# Changes to an antibody Fv designed against translation initiation factor IF-1

The target was translation initiation factor IF-1, a small protein that helps start bacterial protein synthesis. The site comprised several strands and their adjoining loops, with a mixture of charged, polar and hydrophobic side chains.

Target sequence: MSKKDVIELEGTIVEALPNAMFKVELENGHTILGHISGKMRMNYIKILPGDGVTVQISPYDLSRGRIVYRKKN

Starting heavy (VH) and light (VL) variable domains: VH: EVKLVESGGGLVQPGGSLSLSCAASGFTFSDHYMTWVRQPPGKALEWLALIKNKKDGETTEYSASVKGRFTISRDNSQSILYLQMNALRAEDSATYYCTRLDLLSGAMDYWGQGTTLTVSS VL: DIQMTQSPASLSVSVGETVTITCRATKNGGKGVAWYQQKQGRSPQLLVYAADKLADGVPSRFSGSGSGTQFSLRINSLQSEDFGNYYCQHYKDSVITFGGGTKLEIK

A model of the two together, with the target as the first chain:
Amino acid sequence: MSKKDVIELEGTIVEALPNAMFKVELENGHTILGHISGKMRMNYIKILPGDGVTVQISPYDLSRGRIVYRKKN
Amino acid sequence: EVKLVESGGGLVQPGGSLSLSCAASGFTFSDHYMTWVRQPPGKALEWLALIKNKKDGETTEYSASVKGRFTISRDNSQSILYLQMNALRAEDSATYYCTRLDLLSGAMDYWGQGTTLTVSS
Amino acid sequence: DIQMTQSPASLSVSVGETVTITCRATKNGGKGVAWYQQKQGRSPQLLVYAADKLADGVPSRFSGSGSGTQFSLRINSLQSEDFGNYYCQHYKDSVITFGGGTKLEIK
């Protein structure tokens, strides 16, 4: 229930998918399905393959995550 | 305390079969990916097989060296990992390790003590 | 499939020295590399994961670096308990490959 049980990992966008979904390769070697956060959608943040991102992941579901930040550079 | 204990090793003739088991305790077994790794005497570690957790469908991956001959499986109710080995060859002689893959680290954070298989005529 | 070429195969050094062990991947492997220590007669133990993150309880004299195709494990101020075998390991999407290992011996 609580959003305080999320873990943040760094990753790289591998592939853009339909419906604002992305394949993200995390720094731990896993590839997950990421969706962009509502805040990023509202701010029209554009995400492309190769971009570095920060992903929020529940410790109870490590196959999917929420992309909350796109790294500059 | 996380613990992994392999058993079932022994002496087998070429072409024979053997099943290894790994008893797991101290963690929620069904939540973790599990692997088998072997090490021939005096040689490098070699990954053999991986089985995913319950949530990810318990699907499997194999190294090319054992695909078609070895089968990894799990019994989540008993917290036991298995490796069925068929068509054994001399090069399969090794110590076999049960390992837990930690999904957050992407690495094998716990290893059993190993069980030894010798394939000889 | 990704192969990991680990070097050197063996290394003879004295206590107090600094050593570097390297692994080269045949394809870009991101940062999904771990390092393990195996003392004689024992099971491997995790040292480093995600190329540069230290596992819990591992002394700070160990460090990892690299990304893509080139990875290194560095041991500063080598101690007597550090002698043994070291392995790199690549992980990506449930496929795992080990390097050939490095035997670290006392000179």
């Amino acid at each position: 229930m609580s959003k305080k049980d999320v873990i943040e990992l760094e990753g790289t966008i591998v592939e853009a998918l339909p419906n604002a979904m992305f394949k993200v390769e995390l720094e731990n070697g896993h590839t997950i399905l990421g969706h962009i956060s509502g805040k990023m959608r509202m701010n029209y943040i554009k995400i492309l393959p190769g971009d570095g991102v920060t992903v929020q992941i529940s410790p109870y579901d490590l196959s999917r995550g929420r992309i909350v930040y796109r790294k500059k550079n | 305390e996380v613990k992994l204990v392999e058993s079932g090793g022994g002496l087998v003739q070429p072409g024979g079969s053997l099943s290894l088991s790994c008893a797991a305790s101290g963690f929620t077994f069904s939540d973790h990916y599990m692997t088998w790794v072997r090490q021939p005497p005096g040689k490098a570690l070699e990954w053999l097989a991986l089985i995913k957790n319950k949530k990810d469908g318990e699907t499997t991956e194999y190294s090319a060296s054992v695909k078609g001959r070895f089968t990894i499986s799990r019994d989540n109710s008993q917290s036991i990992l298995y490796l069925q080995m068929n068509a054994l060859r001399a090069e399969d002689s090794a110590t076999y390790y049960c390992t837990r893959l930690d999904l957050l680290s992407g690495a094998m954070d716990y290893w059993g003590q190993g069980t030894t298989l010798t394939v000889s005529s | 499939d990704i192969q990991m070429t680990q070097s050197p195969a063996s290394l003879s050094v004295s206590v107090g020295e600094t050593v570097t062990i390297t692994c080269r991947a045949t394809k870009n492997g991101g940062k999904g590399v771990a390092w393990y220590q195996q003392k004689q007669g024992r099971s491997p133990q995790l040292l480093v994961y995600a190329a540069d993150k230290l596992a819990d309880g591992v002394p700070s004299r160990f460090s990892g670096s690299g990304s893509g195709t080139q990875f290194s494990l560095r041991i500063n101020s080598l101690q007597s308990e550090d002698f043994g075998n070291y392995y790199c390991q690549h992980y990506k999407d449930s496929v795992i490959t080990f390097g050939g290992g490095t035997k670290l011996e006392i000179k």

All structures were predicted, and all binding outcomes were computed from them rather than measured. Numbering ran sequentially along each chain, with antibody residues marked heavy or light. Each variant was made from the baseline, the best design up to that point, and compared with it. The starting design had no reliable pose on the target.

## Asparagine in place of heavy Leu101, leucine in place of light Tyr91

Neither original residue, in CDR-H3 and CDR-L3 respectively, had an assignable target contact. In predicted binding, the changes made the antibody inferior to the baseline. Trading a hydrophobic group for an amide and a ring for an aliphatic side chain left the pose unresolved, and both changes were discarded.

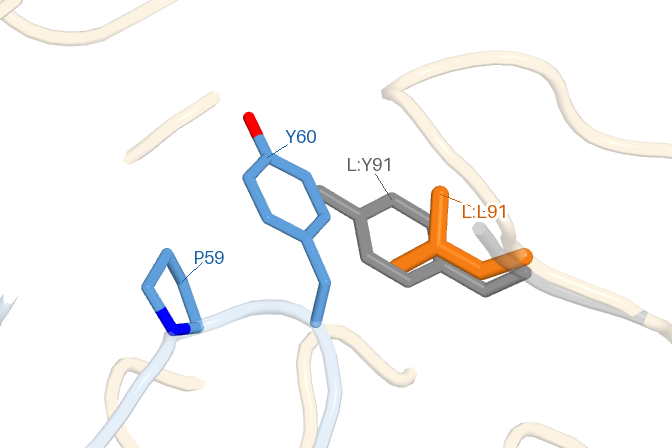
Leucine (orange) in place of light Tyr91 (gray, overlaid) is shown with target Pro59 and Tyr60 (blue). Dashes in these pictures mark polar contacts in a single prediction; the text goes by what most predictions agree on, which may be fewer bonds.

## Glutamine in place of heavy Asp56, histidine in place of heavy Ser105, tyrosine in place of heavy Gly106

These changes removed a negative charge from CDR-H2 and added two rings to CDR-H3, at positions without established partners. The predicted consequence was weakened binding. No dependable pose emerged to explain it, and the baseline stood.

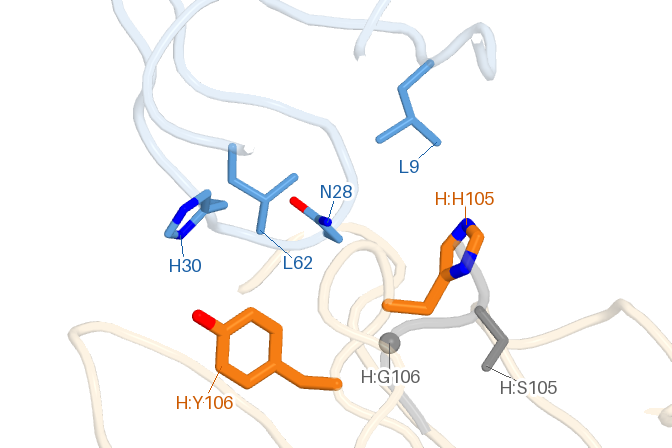
Histidine and tyrosine in place of heavy Ser105 and Gly106 are shown with target Leu9, Asn28, His30 and Leu62.

## Histidine in place of heavy Lys55, tyrosine in place of light Ala50, glutamine in place of light Lys92

The original residues lay in CDR-H2, CDR-L2 and CDR-L3, with unknown contacts. The variant's computed affinity was lower than the baseline's, and it was dropped. Losing two positive charges may have been unfavorable near the site's acidic residues, but the pose was too uncertain to tell.

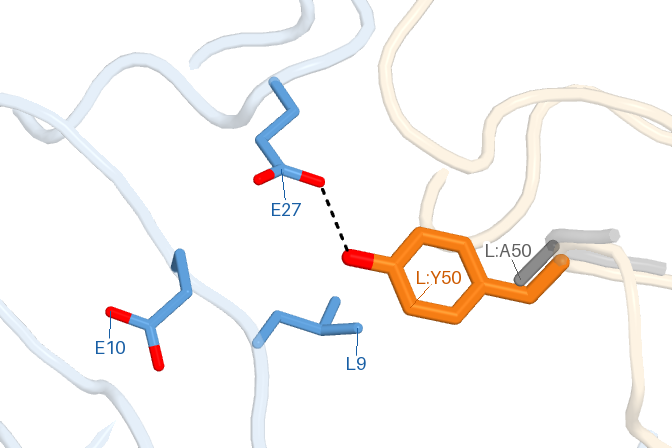
Tyrosine in place of light Ala50 is shown with target Leu9, Glu10 and Glu27.

## Arginine in place of heavy Leu101, glycine in place of heavy Ser105, lysine in place of light Tyr91

All three positions belonged to the CDR3 loops and lacked defined contacts. Owing to the changes, the modelled complex weakened. Added positive charge here, combined with a more flexible CDR-H3, yielded no settled pose, and nothing was retained.

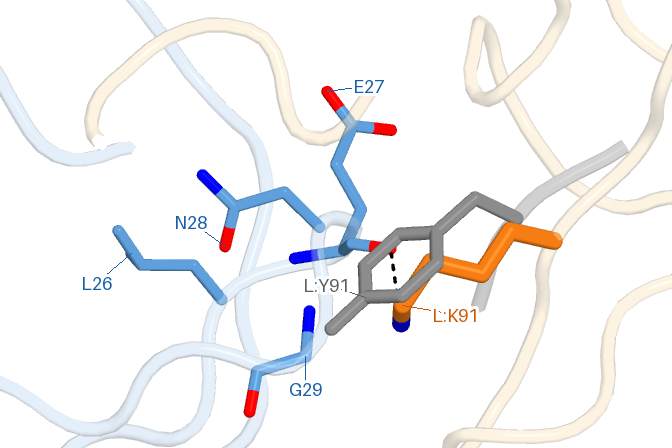
Lysine in place of light Tyr91 is shown with target Leu26, Glu27, Asn28 and Gly29.

## Asparagine in place of heavy Leu101, phenylalanine in place of light Gly30

The CDR-H3 asparagine was now paired with an aromatic ring in CDR-L1, again at positions with no known partners. The antibody ended up binding worse in the prediction. Its placement remained uncertain, so neither change could be blamed individually, and neither was kept.

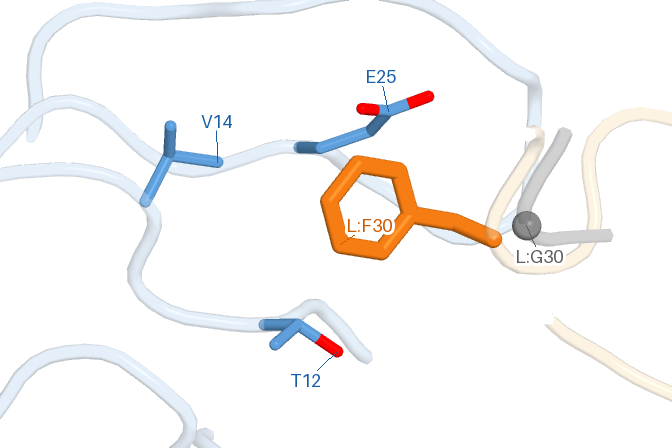
Phenylalanine in place of light Gly30 is shown with target Thr12, Val14 and Glu25.

## Serine in place of light Gly29, glutamine in place of light Lys53, phenylalanine in place of light Tyr91

One residue changed in each light-chain CDR, none with assignable contacts. For binding the target, the variant was predicted to be inferior to the baseline and was set aside. It lacked a charge, a hydroxyl and some backbone freedom, but no reliable pose showed which mattered.

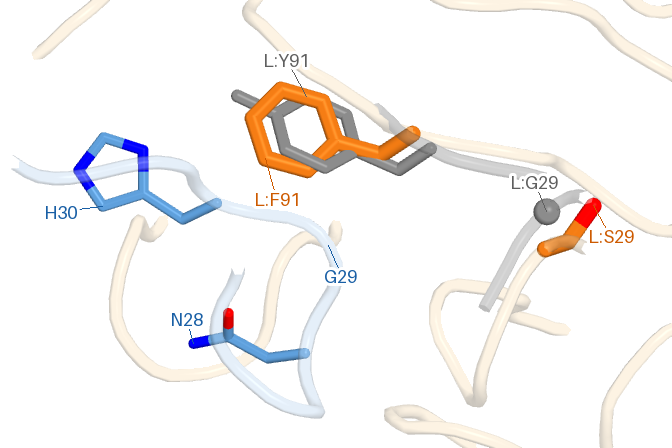
Serine and phenylalanine in place of light Gly29 and Tyr91 are shown with target Asn28, Gly29 and His30.

## Tyrosine in place of heavy Leu101, asparagine in place of heavy Gly106

Both changes added hydrogen-bonding groups to CDR-H3, whose contacts were undefined. The computed result was weakened binding, still without a trustworthy pose, and the baseline was unchanged.

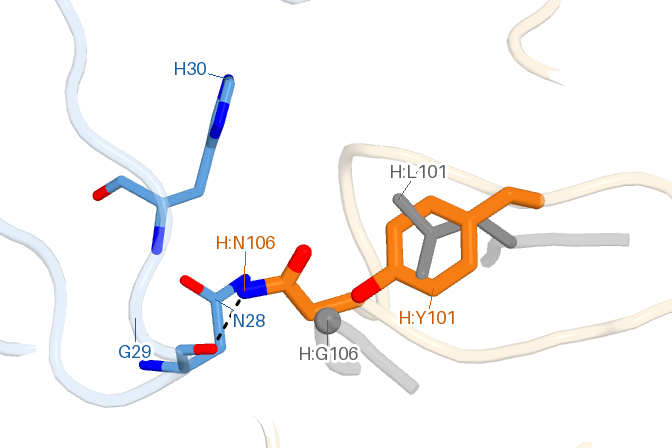
Tyrosine and asparagine in place of heavy Leu101 and Gly106 are shown with target Asn28, Gly29 and His30.

## Isoleucine in place of heavy Leu104, leucine in place of heavy Gly106, phenylalanine in place of light Lys31

These changes made CDR-H3 and CDR-L1 more hydrophobic at positions without established contacts. Predicted affinity fell below that of the baseline. The extra nonpolar surface did not fix the antibody in a pose, and the variant was discarded.

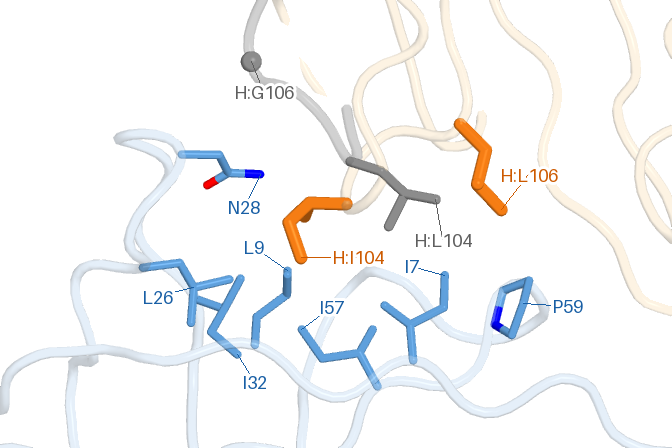
Isoleucine and leucine in place of heavy Leu104 and Gly106 are shown with target residues including Ile7, Leu9, Asn28 and Ile57.

## Valine in place of heavy Leu104, histidine in place of light Tyr91, threonine in place of light Asp93

Two CDR3 side chains were shortened and a third lost its charge, all with unknown partners. With these changes the complex was expected to weaken, and they were dropped. No dependable contacts accounted for the result.

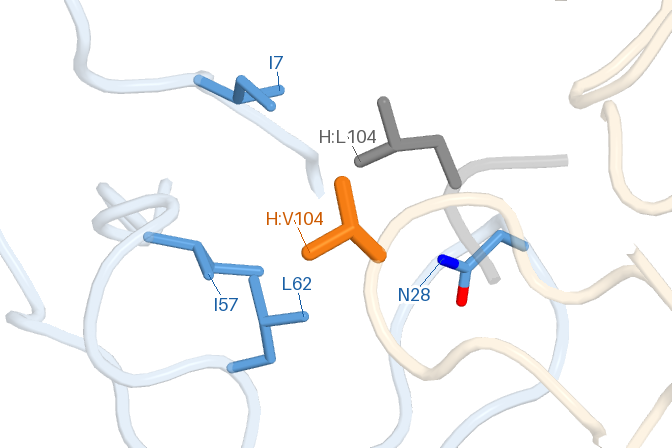
Valine in place of heavy Leu104 is shown with target Ile7, Asn28, Ile57 and Leu62.

## Arginine in place of heavy Leu101, tyrosine in place of heavy Gly106, asparagine in place of light Asp93

The changes added bulk and net positive charge to the CDR3 loops, where contacts remained undefined. This antibody, too, ended up with poorer modelled binding. Its pose was unresolved, and the starting design remained the baseline.

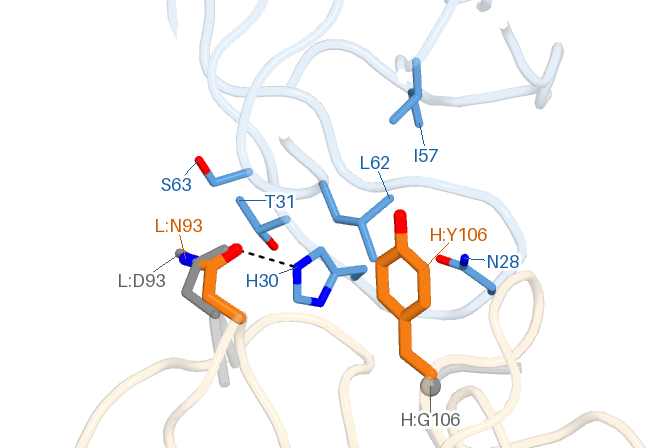
Tyrosine in place of heavy Gly106 and asparagine in place of light Asp93 are shown with target residues including Asn28, His30, Thr31 and Leu62.

## Leucine in place of heavy Ser105, arginine in place of light Gly30

Two small residues without assignable contacts, in CDR-H3 and CDR-L1, were enlarged. In predicted binding, the changes made the antibody superior to the baseline, and both were carried forward.

A defined pose now appeared. Light Arg30 lay against target Thr12 and Glu25 and formed a salt bridge with the latter, while heavy Leu105 only grazed target Asn28. The long, cationic arginine plausibly anchored CDR-L1 in a way that neither glycine nor phenylalanine could. The leucine might also have shaped CDR-H3, however, and the two contributions were not separated.

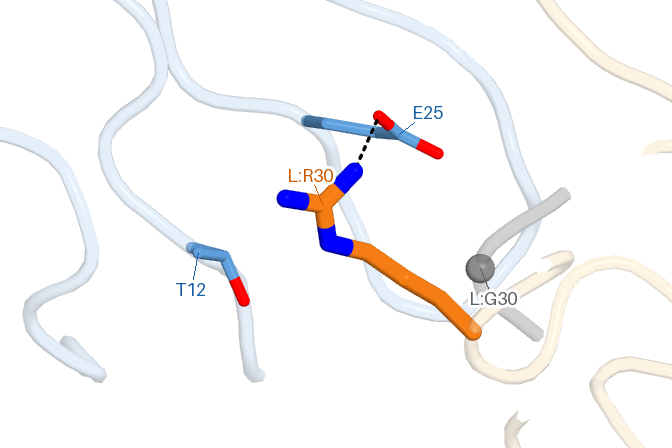
Arginine in place of light Gly30 is shown with target Thr12 and Glu25.

## Leucine in place of heavy Lys55, arginine in place of light Lys92, asparagine in place of light Ser94

Heavy Lys55 in CDR-H2 had rested against target Asp61 and formed a salt bridge with it. In CDR-L3, light Lys92 had done the same with target Glu25, whereas light Ser94 had no consistent partner. The predicted consequence was greatly strengthened binding, and this variant became the baseline.

Heavy Leu55 still touched target Asp61, without the charge pairing. Light Arg92 preserved both the packing and the salt bridge at target Glu25, and light Asn94 made no lasting contact. Elsewhere, heavy Tyr33 and Asp56 gained hydrogen bonds to target Ser63, although heavy Asp56 also approached the like-charged target Asp61. Heavy Tyr33 left target His30, light Lys53 lost a salt bridge to target Glu27, and light Asp93 lost a hydrogen bond to target Thr31.

The gain may have reflected better seating of the heavy chain at target Ser63, or the broader hydrogen-bonding reach of arginine at target Glu25. No single change could be credited.

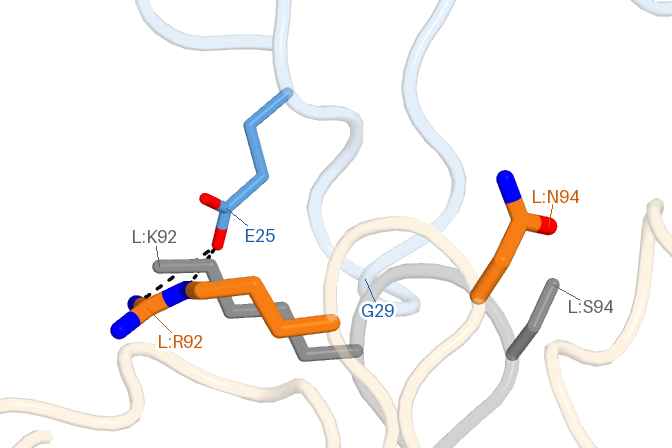
Arginine and asparagine in place of light Lys92 and Ser94 are shown with target Glu25 and Gly29.

## Serine in place of heavy Leu105, glycine in place of light Arg30

These changes restored two starting residues. Heavy Leu105 had made marginal contact with target Asn28, and light Arg30 had engaged target Thr12 and Glu25. The variant's computed affinity was far lower than the baseline's, and it was rejected.

The defined pose disappeared even though light Arg92 remained. At least one of the replaced residues therefore seemed necessary, with light Arg30 the likelier candidate because of its salt bridge.

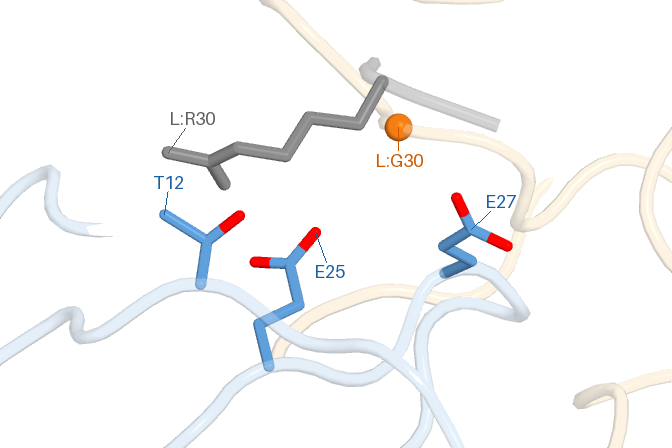
Glycine in place of light Arg30 is overlaid on the earlier pose with target Thr12, Glu25 and Glu27.

## Isoleucine in place of heavy Leu103, tryptophan in place of light Arg92

Heavy Leu103 in CDR-H3 had nestled against target His30 and Leu62, with a backbone hydrogen bond to target Asn28. Light Arg92 had paired with target Glu25. Owing to the changes, the modelled complex weakened greatly, and neither was kept.

The pose shifted. Heavy Ile103 retained the contacts with target Asn28 and His30 but lost Leu62, and light Trp92 lay against target Glu27, Asn28 and Gly29 instead of Glu25. New packing appeared, including heavy Leu104 against target Ile57, but heavy Tyr33 lost its hydrogen bond to target Ser63 and heavy Leu55 left target Asp61. The neutral indole could not replace a salt bridge, and isoleucine's branching may have fitted less well. Either could have displaced the antibody.

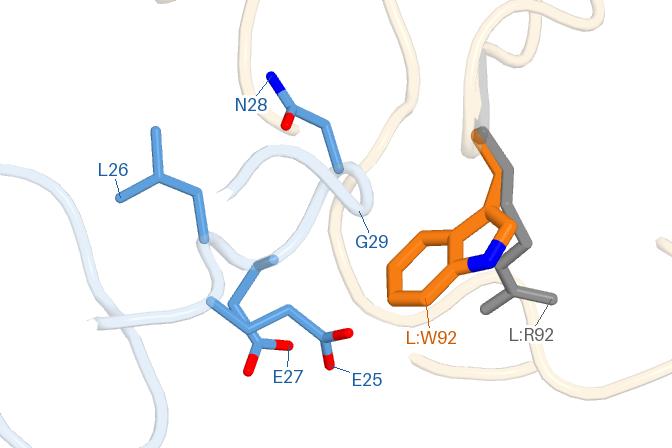
Tryptophan in place of light Arg92 is shown with target Glu25 through Gly29.

## Serine in place of heavy Leu103, isoleucine in place of light Tyr91

Heavy Leu103 and light Tyr91 had both contacted target His30. The leucine also reached target Leu62, while the tyrosine covered target Gly29 and hydrogen-bonded to the histidine. The antibody ended up binding far worse in the prediction, and the baseline stood.

No reliable pose remained. Serine was probably too small and polar to fill the leucine's space, and isoleucine offered neither a flat ring nor a hydroxyl. Every variant that replaced light Tyr91 fared worse, though always alongside other changes.

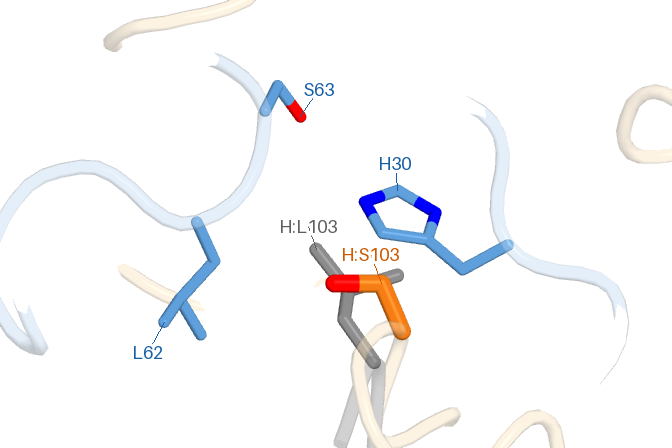
Serine in place of heavy Leu103 is overlaid on the earlier pose with target His30, Leu62 and Ser63.

## Serine in place of heavy Gly106, glycine in place of light Ala50

Heavy Gly106 in CDR-H3 had only brushed target Asn28, against which light Ala50 in CDR-L2 was packed. In predicted binding, the changes made the antibody far inferior to the baseline, and they were discarded.

Heavy Ser106 pressed against target Asn28 and hydrogen-bonded to its backbone, while light Gly50 had no persistent contact. CDR-L1 also rearranged: the backbone hydrogen bond to target Glu27 passed from light Gly32 to Lys31, light Arg30 replaced Lys31 in packing against that glutamate, and the arginine left target Thr12. The new serine bond apparently did not compensate for the missing methyl group or the altered loop contacts. Tyrosine, asparagine and leucine at heavy position 106 had also appeared only in poorer variants, hinting at limited room there.

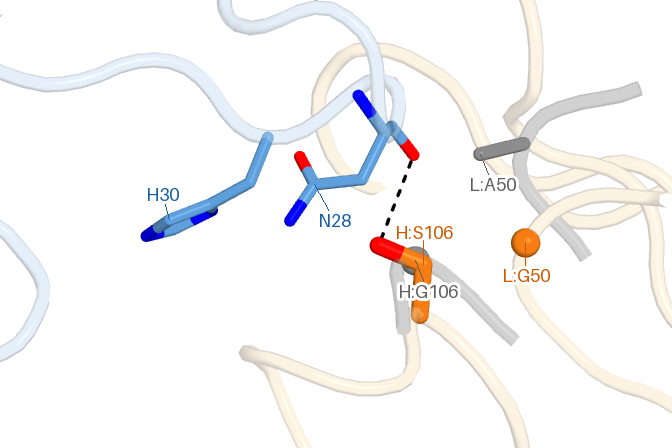
Serine in place of heavy Gly106 and glycine in place of light Ala50 are shown with target Asn28 and His30.

## The final design and the target's preferences

The best design carried heavy Leu55 and Leu105 with light Arg30, Arg92 and Asn94. It was predicted to bind far better than the starting design, with moderate confidence in its interface.

Final sequences: VH: EVKLVESGGGLVQPGGSLSLSCAASGFTFSDHYMTWVRQPPGKALEWLALIKNKLDGETTEYSASVKGRFTISRDNSQSILYLQMNALRAEDSATYYCTRLDLLLGAMDYWGQGTTLTVSS VL: DIQMTQSPASLSVSVGETVTITCRATKNGRKGVAWYQQKQGRSPQLLVYAADKLADGVPSRFSGSGSGTQFSLRINSLQSEDFGNYYCQHYRDNVITFGGGTKLEIK

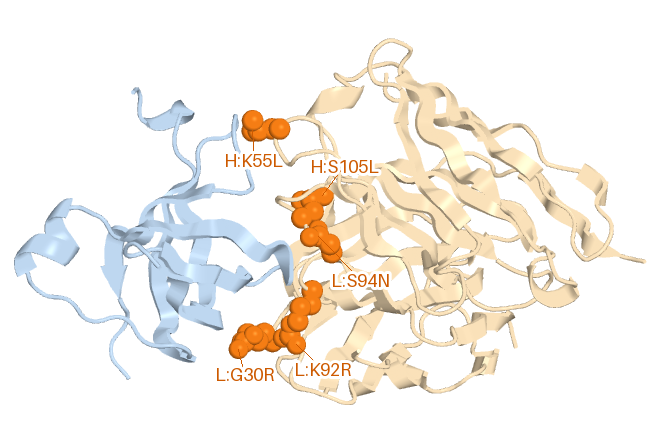
The whole final complex is shown with the target in pale blue, the antibody in pale orange and the changed side chains as orange spheres.

The predictions favored long, cationic side chains at light positions 30 and 92, both paired with target Glu25. Nearby, light Asp93 formed a salt bridge with target Lys23 and a backbone hydrogen bond with target Gly29. At target His30, they favored a hydrogen-bonding aromatic residue, light Tyr91, together with heavy Leu103. That leucine and heavy Leu104 supplied hydrophobic contact with target Leu62, and heavy Leu104 also covered target Ile7.

Around target Glu27 and Asn28, the preference was for backbone hydrogen bonds and small residues, namely light Gly32, light Ala50 and heavy Gly106. Polar groups on heavy Tyr33 and Asp56 held target Ser63, and the aspartate also paired with target Arg64. A salt bridge from heavy position 55 to target Asp61 appeared dispensable.

The predictions argued against removing either positive charge at target Glu25, replacing light Tyr91 or heavy Leu103, enlarging heavy Gly106, or trimming light Ala50. Because changes were always made in groups, these preferences remained inferences about individual positions.